Substitutions in a minibinder against a hydrogenase subunit D domain

The starting design was a 72-residue minibinder that lay with its second helix across the target, a bacterial F420-non-reducing hydrogenase iron-sulfur subunit D domain-containing protein.

Starting design: QPDLLERLKSLFDLLEKIDFENKEEAREFVRIFMVIVRMLMRRDDDSLSEEERRRLRRIYRELEERERRLRQ

Target, possibly one domain of the full protein: MDIRKRSLALFYCQNVPQSGIKQRQGLEKLYGPSIKLFPLPCSGRLEPLHLLRALEEFADAAYVVTCPEGACRYFEGNLRARKRVELARKIIASIGLEEDRVGIVMNEKERQKSLADFAKELMSRVSGLRPSPVLRPRTGFEDPERKQGDKL

In silico complex, binder last:
Amino acid sequence: MDIRKRSLALFYCQNVPQSGIKQRQGLEKLYGPSIKLFPLPCSGRLEPLHLLRALEEFADAAYVVTCPEGACRYFEGNLRARKRVELARKIIASIGLEEDRVGIVMNEKERQKSLADFAKELMSRVSGLRPSPVLRPRTGFEDPERKQGDKL
Amino acid sequence: QPDLLERLKSLFDLLEKIDFENKEEAREFVRIFMVIVRMLMRRDDDSLSEEERRRLRRIYRELEERERRLRQ
């Protein structure tokens, strides 16, 4: 059995502390291809398709980090993100994937975490997931009757 | 664990309930459904029968056509 390193797609509101380009580049260097970071100007810009595409193409889990409840300048942004994450969770459950492959984490008003803090916590969480059955490894053991063109 | 055919029926029920008042909203849902079908077809656990695979391929072709029409 070939156990692949688990991967995370991390979407984040740019109001998360220490989430500038230097911090993003540092996290990309630290975790390599195991993490992909997607800054959002506002968590209300998140669409369910962003999360689902990440799970289809490269990630074992897709998570969103938002500013604290009530601290968002646009009060409805966090509410919209929660609804969209919940929809994506229901969708993946309907096809037999664990709901906790998609989630939302809200920063705390009095004790805010940095982007790096969230990345560390979430990477640890993702390491506990089974490899996604959607992210099948490329092997030499394809069906003998198929060559190319059947890849999706 | 639920049968994959039952999962497909559940997904179709979701699609049937969507009121497509504008092209962009309809197109987004078609794209979501296309991702769902691709994820089902890629599952590593070989849980799909050949009949289920044929049904998924037909559904996917229909979704591609719908998406194309909504593009203009």

Along helix 2, the binder's R31, I32, V35, I36, M39 and L40 covered a largely hydrophobic target surface that included L49, L52, I91, I95 and V134. Binder R38 and R42 formed salt bridges with target E56, while like charges met where binder E28 approached target E47 and binder R38 approached target R53. In the following loop, R43 and D44 hydrogen-bonded to the target backbone at I95 and P133, respectively. Helix 1 contributed R7, resting on target S94. All structures and changes in binding here came from computation, not measurement.

Each variant was made from the best design so far, the incumbent, and compared with it. The first combined Q1N with R42Y and was predicted to bind more weakly. Position 1 had no stable contact in either form. Tyrosine at 42 touched target D143 but gave up arginine's salt bridge and hydrogen bond with target E56, and the binder shifted. That loss may have mattered, though neither substitution was tested alone.

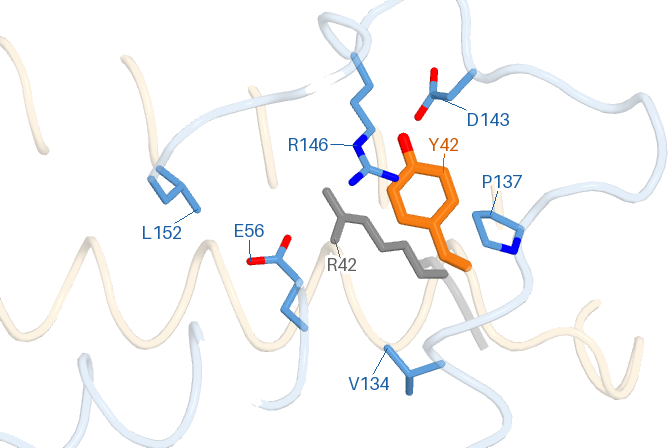
R42Y, with the old side chain in gray, the new one in orange and target residues, including E56, V134 and D143, in blue. These views use one predicted model apiece and draw its polar contacts as dashes; the text follows the consensus of the predictions, so the two can differ.

E28M and I36A, both in helix 2, were together predicted to be advantageous. Methionine removed a negative charge near target E47, and alanine only grazed target I91 and I95 where isoleucine had pressed on I91. Binder F29, I32 and M39 gained contacts with target L87, P48 and L55, respectively. Less repulsion, a closer fit of the helix, or both could explain the gain. This variant became the incumbent.

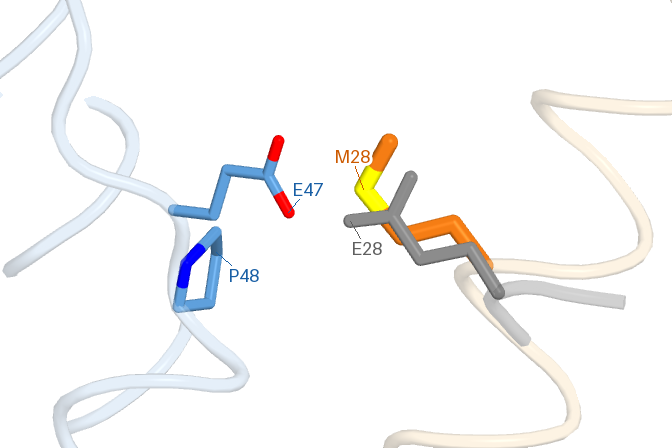
E28M beside target E47 and P48.

With K9L in helix 1, the design was predicted to bind more tightly, and the substitution was kept. Neither lysine nor leucine held a steady contact with the target. Binder I32 newly reached target I91, suggesting an indirect effect, but the contacts at position 9 offered no explanation.

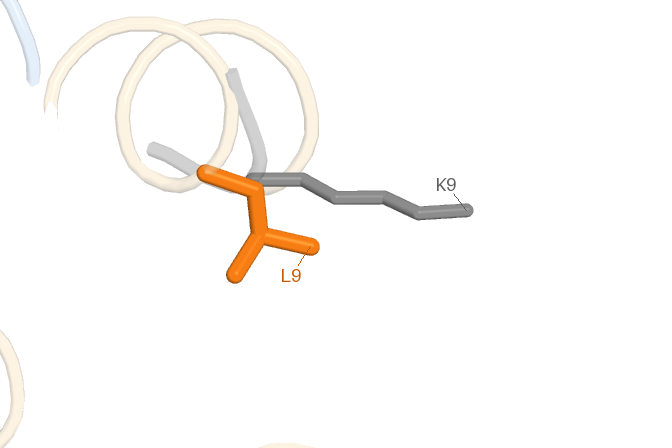
K9L, with no target residue near enough to be drawn.

V35D was predicted to be severely damaging. Valine, in the middle of helix 2, had rested against target L52, R53 and E56. Aspartate formed a salt bridge with R53, but it also lay against target L49 and L52 and near the negative E56. A carboxylate is costly to withdraw from water, and that cost, with the repulsion, probably outweighed the new bridge.

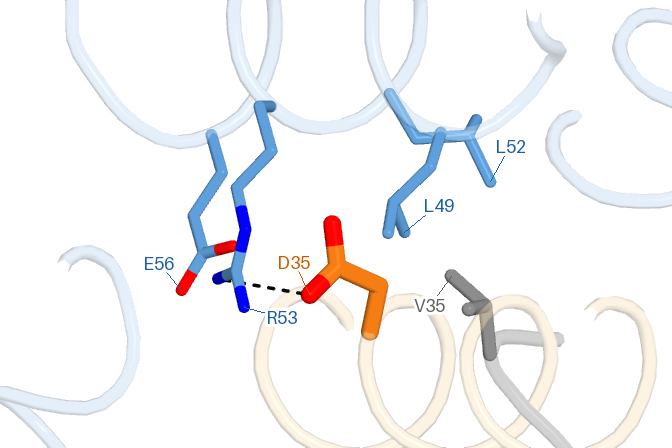
V35D among target L49, L52, R53 and E56.

The loop variant R43A was predicted to bind more weakly. Arginine had hydrogen-bonded to the backbone of target I95 and G96. Alanine still touched target P133 and made a backbone hydrogen bond to target R136, but the binder moved and lost contacts with target L87, I91 and G96. The arginine side chain seemed to anchor the binder at the end of a target helix, where exposed carbonyls can accept hydrogen bonds.

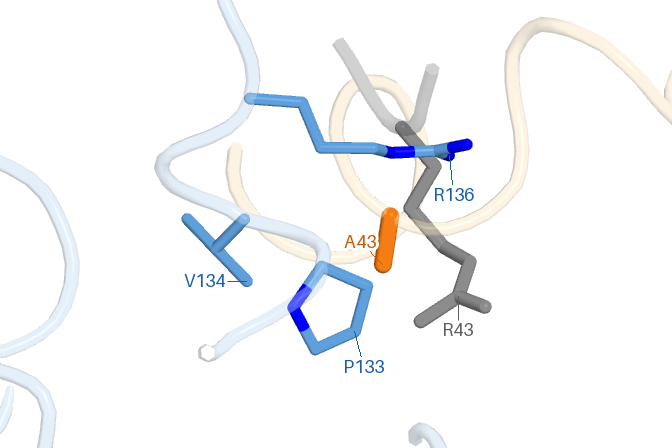
R43A near target P133, V134 and R136, with the old binder laid onto the new pose.

Pairing L4K with A36L gave a variant predicted to bind far more weakly. Lysine in helix 1 kept leucine's contacts with target I95 and G96, while the larger residue at 36 pressed on target I91 and I95. The binder shifted, and its L8, L11 and M28 lost their contacts with target I95, I91 and L49. Bulk at 36 may have propped the surfaces apart, although the new charge at 4 could also have contributed.

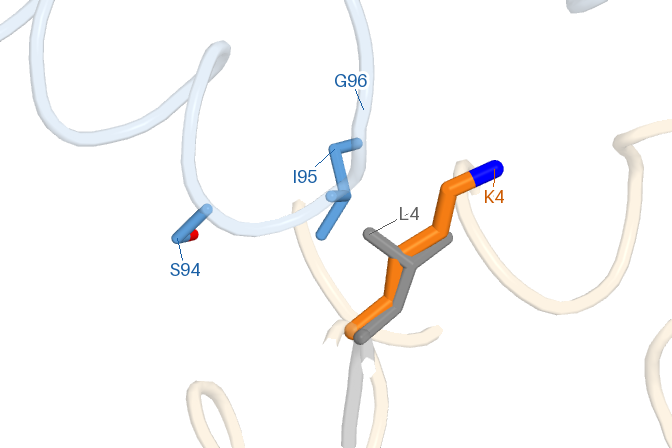
L4K beside target S94, I95 and G96.

L4N was predicted to be tolerated, with no clear gain, so the incumbent stayed. Asparagine no longer touched target G96 but remained against target I95 and hydrogen-bonded to its backbone. The polar interaction may have compensated for the lost hydrophobic contact.

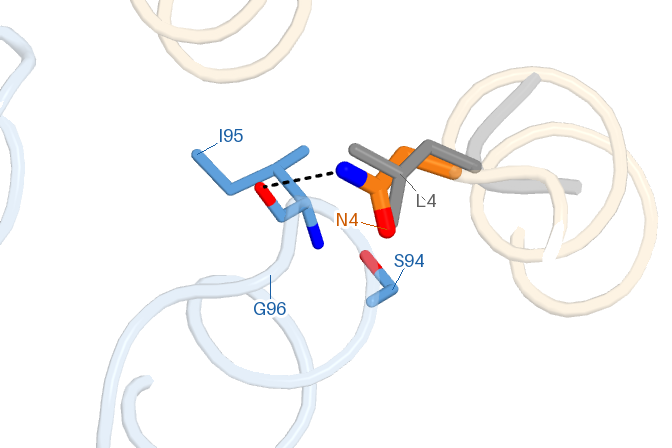
L4N with target S94, I95 and G96.

The helix 2 pair I32A and V35F was predicted to be damaging. Isoleucine had spanned target P48, L49, L52 and I91, of which alanine reached only I91. Phenylalanine kept valine's partners and added target L49, while binder M28 moved from L49 to target P48 and L87. Shifting bulk one turn along the helix apparently fitted less well, though either substitution could have been responsible.

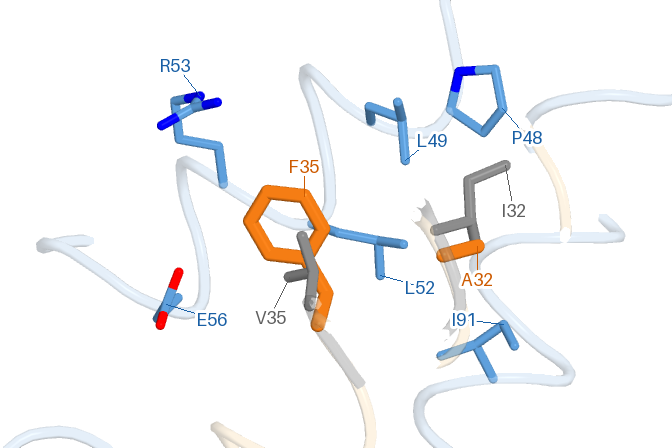
V35F and I32A against target P48, L49, L52, R53, E56 and I91.

V35A with R42Q left predicted binding about the same and was not kept. Alanine made only glancing contact with target L49, L52 and E56, and binder M39 gained contact with L52. Glutamine preserved the hydrogen bond to the backbone of target E56, added another to that of V134, and touched target V134 and F141. Both substitutions may have been harmless, or one may have offset the other.

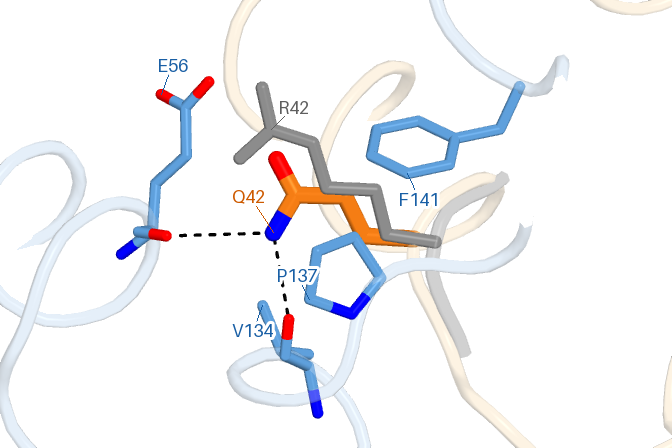
R42Q near target E56, V134, P137 and F141, with the old binder laid onto the new pose.

R7K was predicted to be neutral, and arginine stayed. Lysine exchanged a hydrogen bond to the backbone of target A93 for contact with neighbouring S94. Either long, positive side chain seemed to suit this part of helix 1.

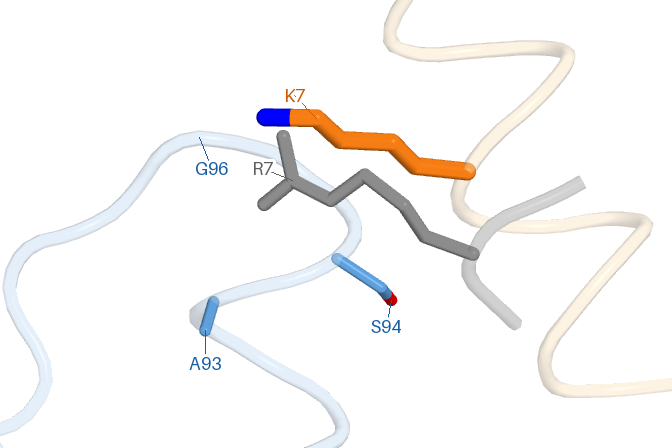
R7K beside target A93, S94 and G96.

A variant carrying R31L and M39I was predicted to bind more weakly. Leucine at 31 lay on target L49 as arginine had. Isoleucine at 39 retained target E56, I95 and V134 but missed L55, and binder I32 and R43 lost contact with target I91 and P133. Methionine's longer, flexible chain may reach where a branched one cannot, but the pairing left that unproven.

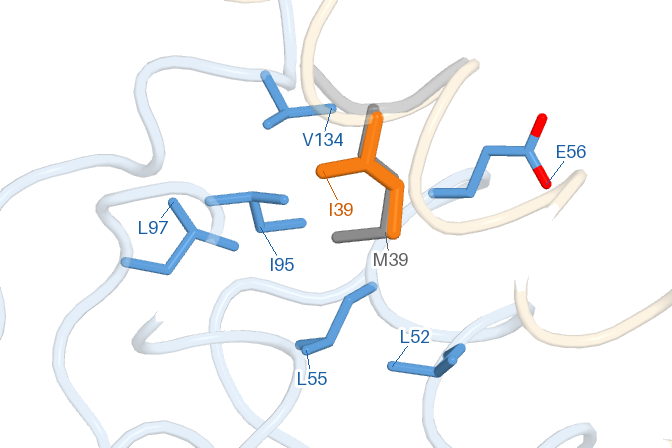
M39I among target L52, L55, E56, I95, L97 and V134.

L11S and R38E together were predicted to be highly damaging. Leucine in helix 1 had covered target K90 and I91, whereas serine merely brushed target S94. Reversing the charge at 38 swapped its relationships: it now bridged to target R53 and faced a like charge in target E56. Since that traded one attraction for another, the lost hydrophobic cover was a plausible cause, although the two bridges need not have been equivalent.

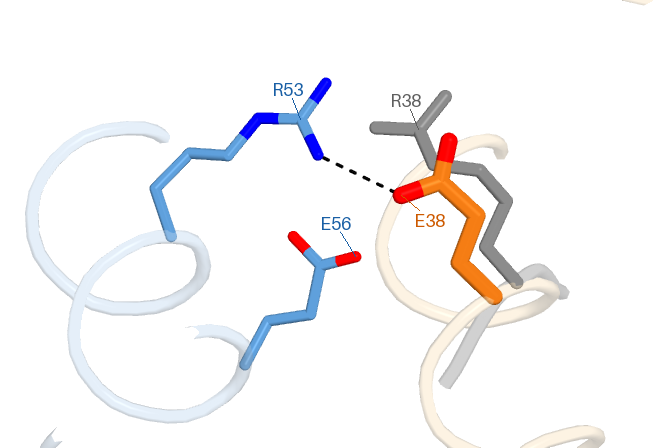
R38E with target R53 and E56.

With L4T and M39K, the design was predicted to bind much more weakly. The variant could not be placed reliably on the target, so its contacts were unknown. Methionine had sat among target L55, E56, I95 and V134, mostly nonpolar surroundings for a charge. As position 4 had accepted polar asparagine, lysine at 39 was the likelier cause.

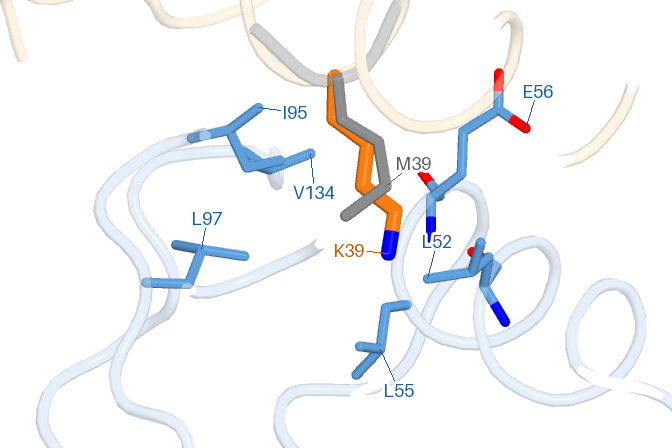
M39K near target L55, E56, I95 and V134, with the variant laid onto the earlier design's pose.

I32E was predicted to be tolerated but did not displace the incumbent. Glutamate still lay on target P48, L49 and L52 and added a hydrogen bond to the L49 backbone. It also lost target I91 and brought a like charge near target E47, while binder L8 slipped off target I95. These gains and losses may have cancelled.

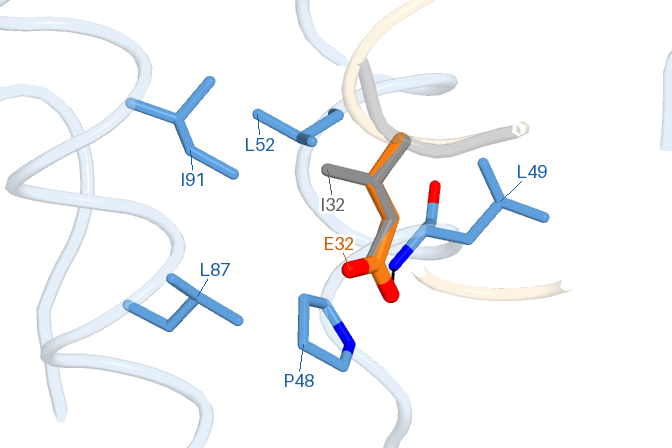
I32E among target P48, L49, L52, L87 and I91, with the old binder laid onto the new pose.

Predicted binding was essentially unchanged by R42K, which was not adopted. In the incumbent, arginine hydrogen-bonded to the backbone of target E56. Lysine instead formed a salt bridge with that residue and touched target V134, apparently an equally good way to hold this end of helix 2.

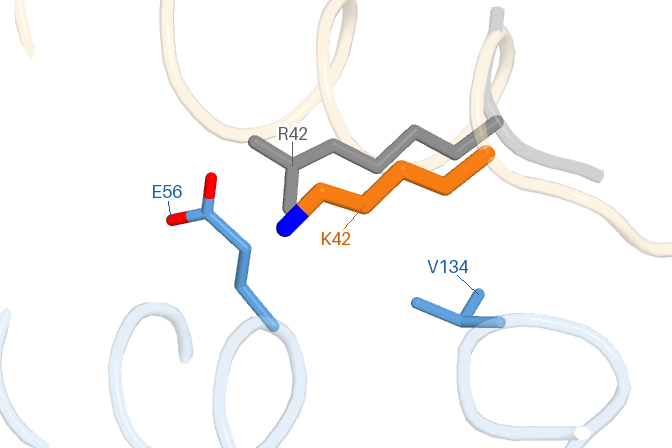
R42K beside target E56 and V134.

L4I combined with D45G was predicted to be damaging. Isoleucine lost leucine's contacts with target I95 and G96, and glycine lost a faint loop contact with target P133. The binder shifted: its R7 and L11 moved onto target I95, giving up the A93 hydrogen bond and the I91 contact, and its L8 left I95. Altered branching in helix 1 or a more flexible loop could each have caused this.

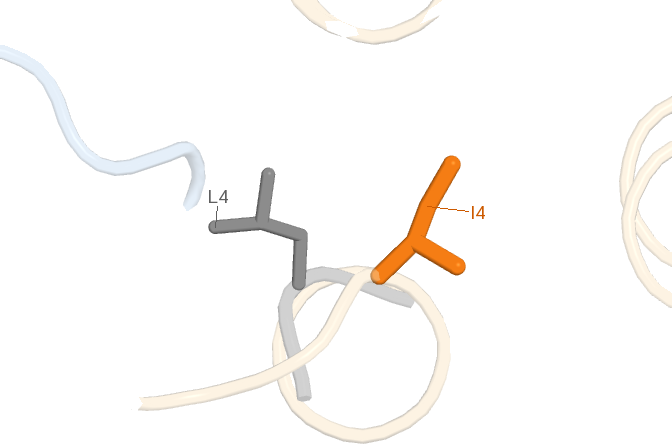
L4I, with the old binder laid onto the new pose and no target residue near enough to be drawn.

L8F together with I32E was predicted to bind more tightly and became the incumbent. Phenylalanine in helix 1 lay on target I95, its backbone hydrogen-bonded to that of target S94, and binder L11 gained contact with S94. Glutamate at 32 made the same contacts as when tried alone. Because I32E alone had been neutral, the gain probably came from the aromatic ring holding I95 where leucine had slipped, though L8F was never tested without the glutamate.

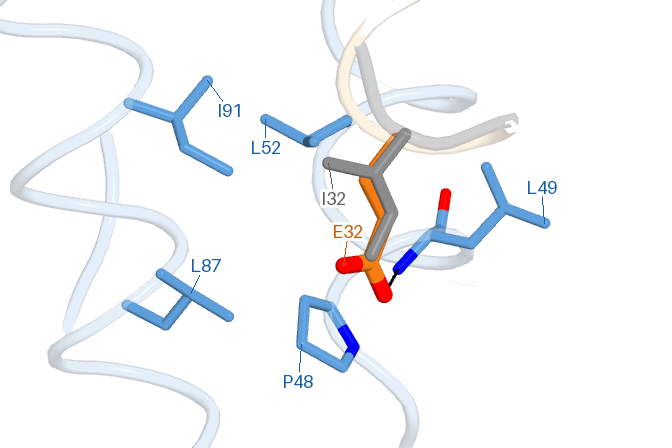
I32E with target P48, L49, L52, L87 and I91.

The adjacent substitutions E32D and F33S were predicted to weaken binding. The shorter aspartate kept target L52 and the hydrogen bond to target L49 but no longer lay against P48 or L49. Serine gave up phenylalanine's contact with target I91. Binder F8 also lost target I95, and binder M28 and R31 lost L49, so thinner hydrophobic cover was the likely cost.

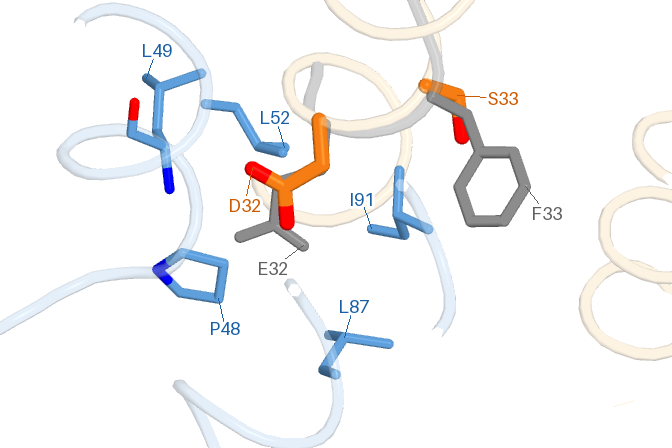
E32D and F33S near target P48, L49, L52, L87 and I91.

L4N paired with F12A was predicted to bind more weakly. Asparagine touched target I95, this time without a hydrogen bond, and position 12 in helix 1 had no stable target contact either way. The contacts did not readily explain the result. Since L4N had been tolerated in an earlier incumbent, one possibility was that F12 supported the binder's own fold.

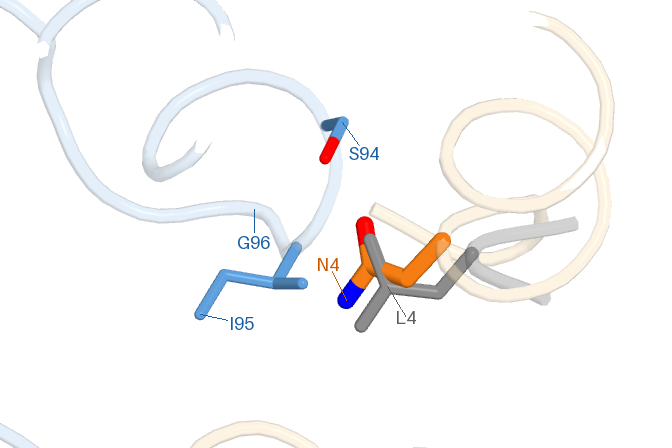
L4N beside target S94, I95 and G96.

The best design overall carried L8F, K9L, E28M, I32E and I36A. It was predicted to bind far more tightly than the starting design, with a confidently modelled interface.

Final design: QPDLLERFLSLFDLLEKIDFENKEEARMFVREFMVAVRMLMRRDDDSLSEEERRRLRRIYRELEERERRLRQ

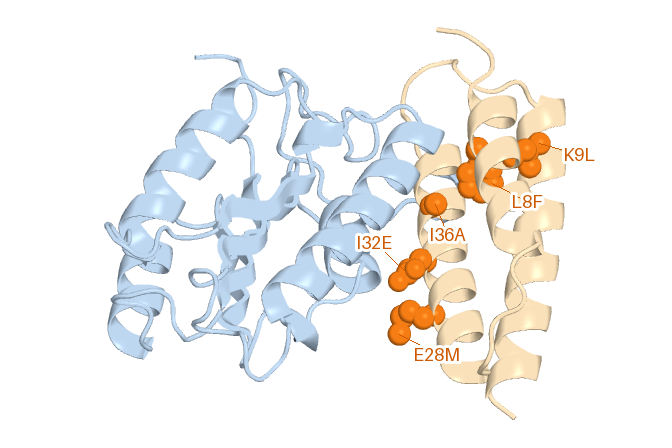
The whole final complex, with the target in pale blue, the binder in pale orange and the side chains that differ from the start as orange spheres.

The predictions favored a binder that covered the target's hydrophobic surface with both helices. In helix 1, that meant large nonpolar side chains, F8 on target I95 and L11 on target K90 and I91. In helix 2, it meant F29, F33 and L40 on target L87, I91 and I95, a compact nonpolar residue at 35, and methionine at 39 reaching target L55. Position 36 seemed best kept small, and position 32 long enough to cover target P48, L49 and L52, as both isoleucine and glutamate did. Several of these preferences rested on paired substitutions and remained inferences.

Around that core, the predictions favored binder R43 bonding to the backbone of target I95 and G96, leucine at 9 outside the interface, and possibly an uncharged residue at 28. Position 7 accepted arginine or lysine, and position 42 accepted long polar side chains that still engaged target E56. The predictions argued against aspartate at 35, even with its salt bridge, and against trimming R43. Less certainly, they disfavored charge at 39, bulk at 36, tyrosine at 42, and small replacements for the binder's L11, F12 and F33.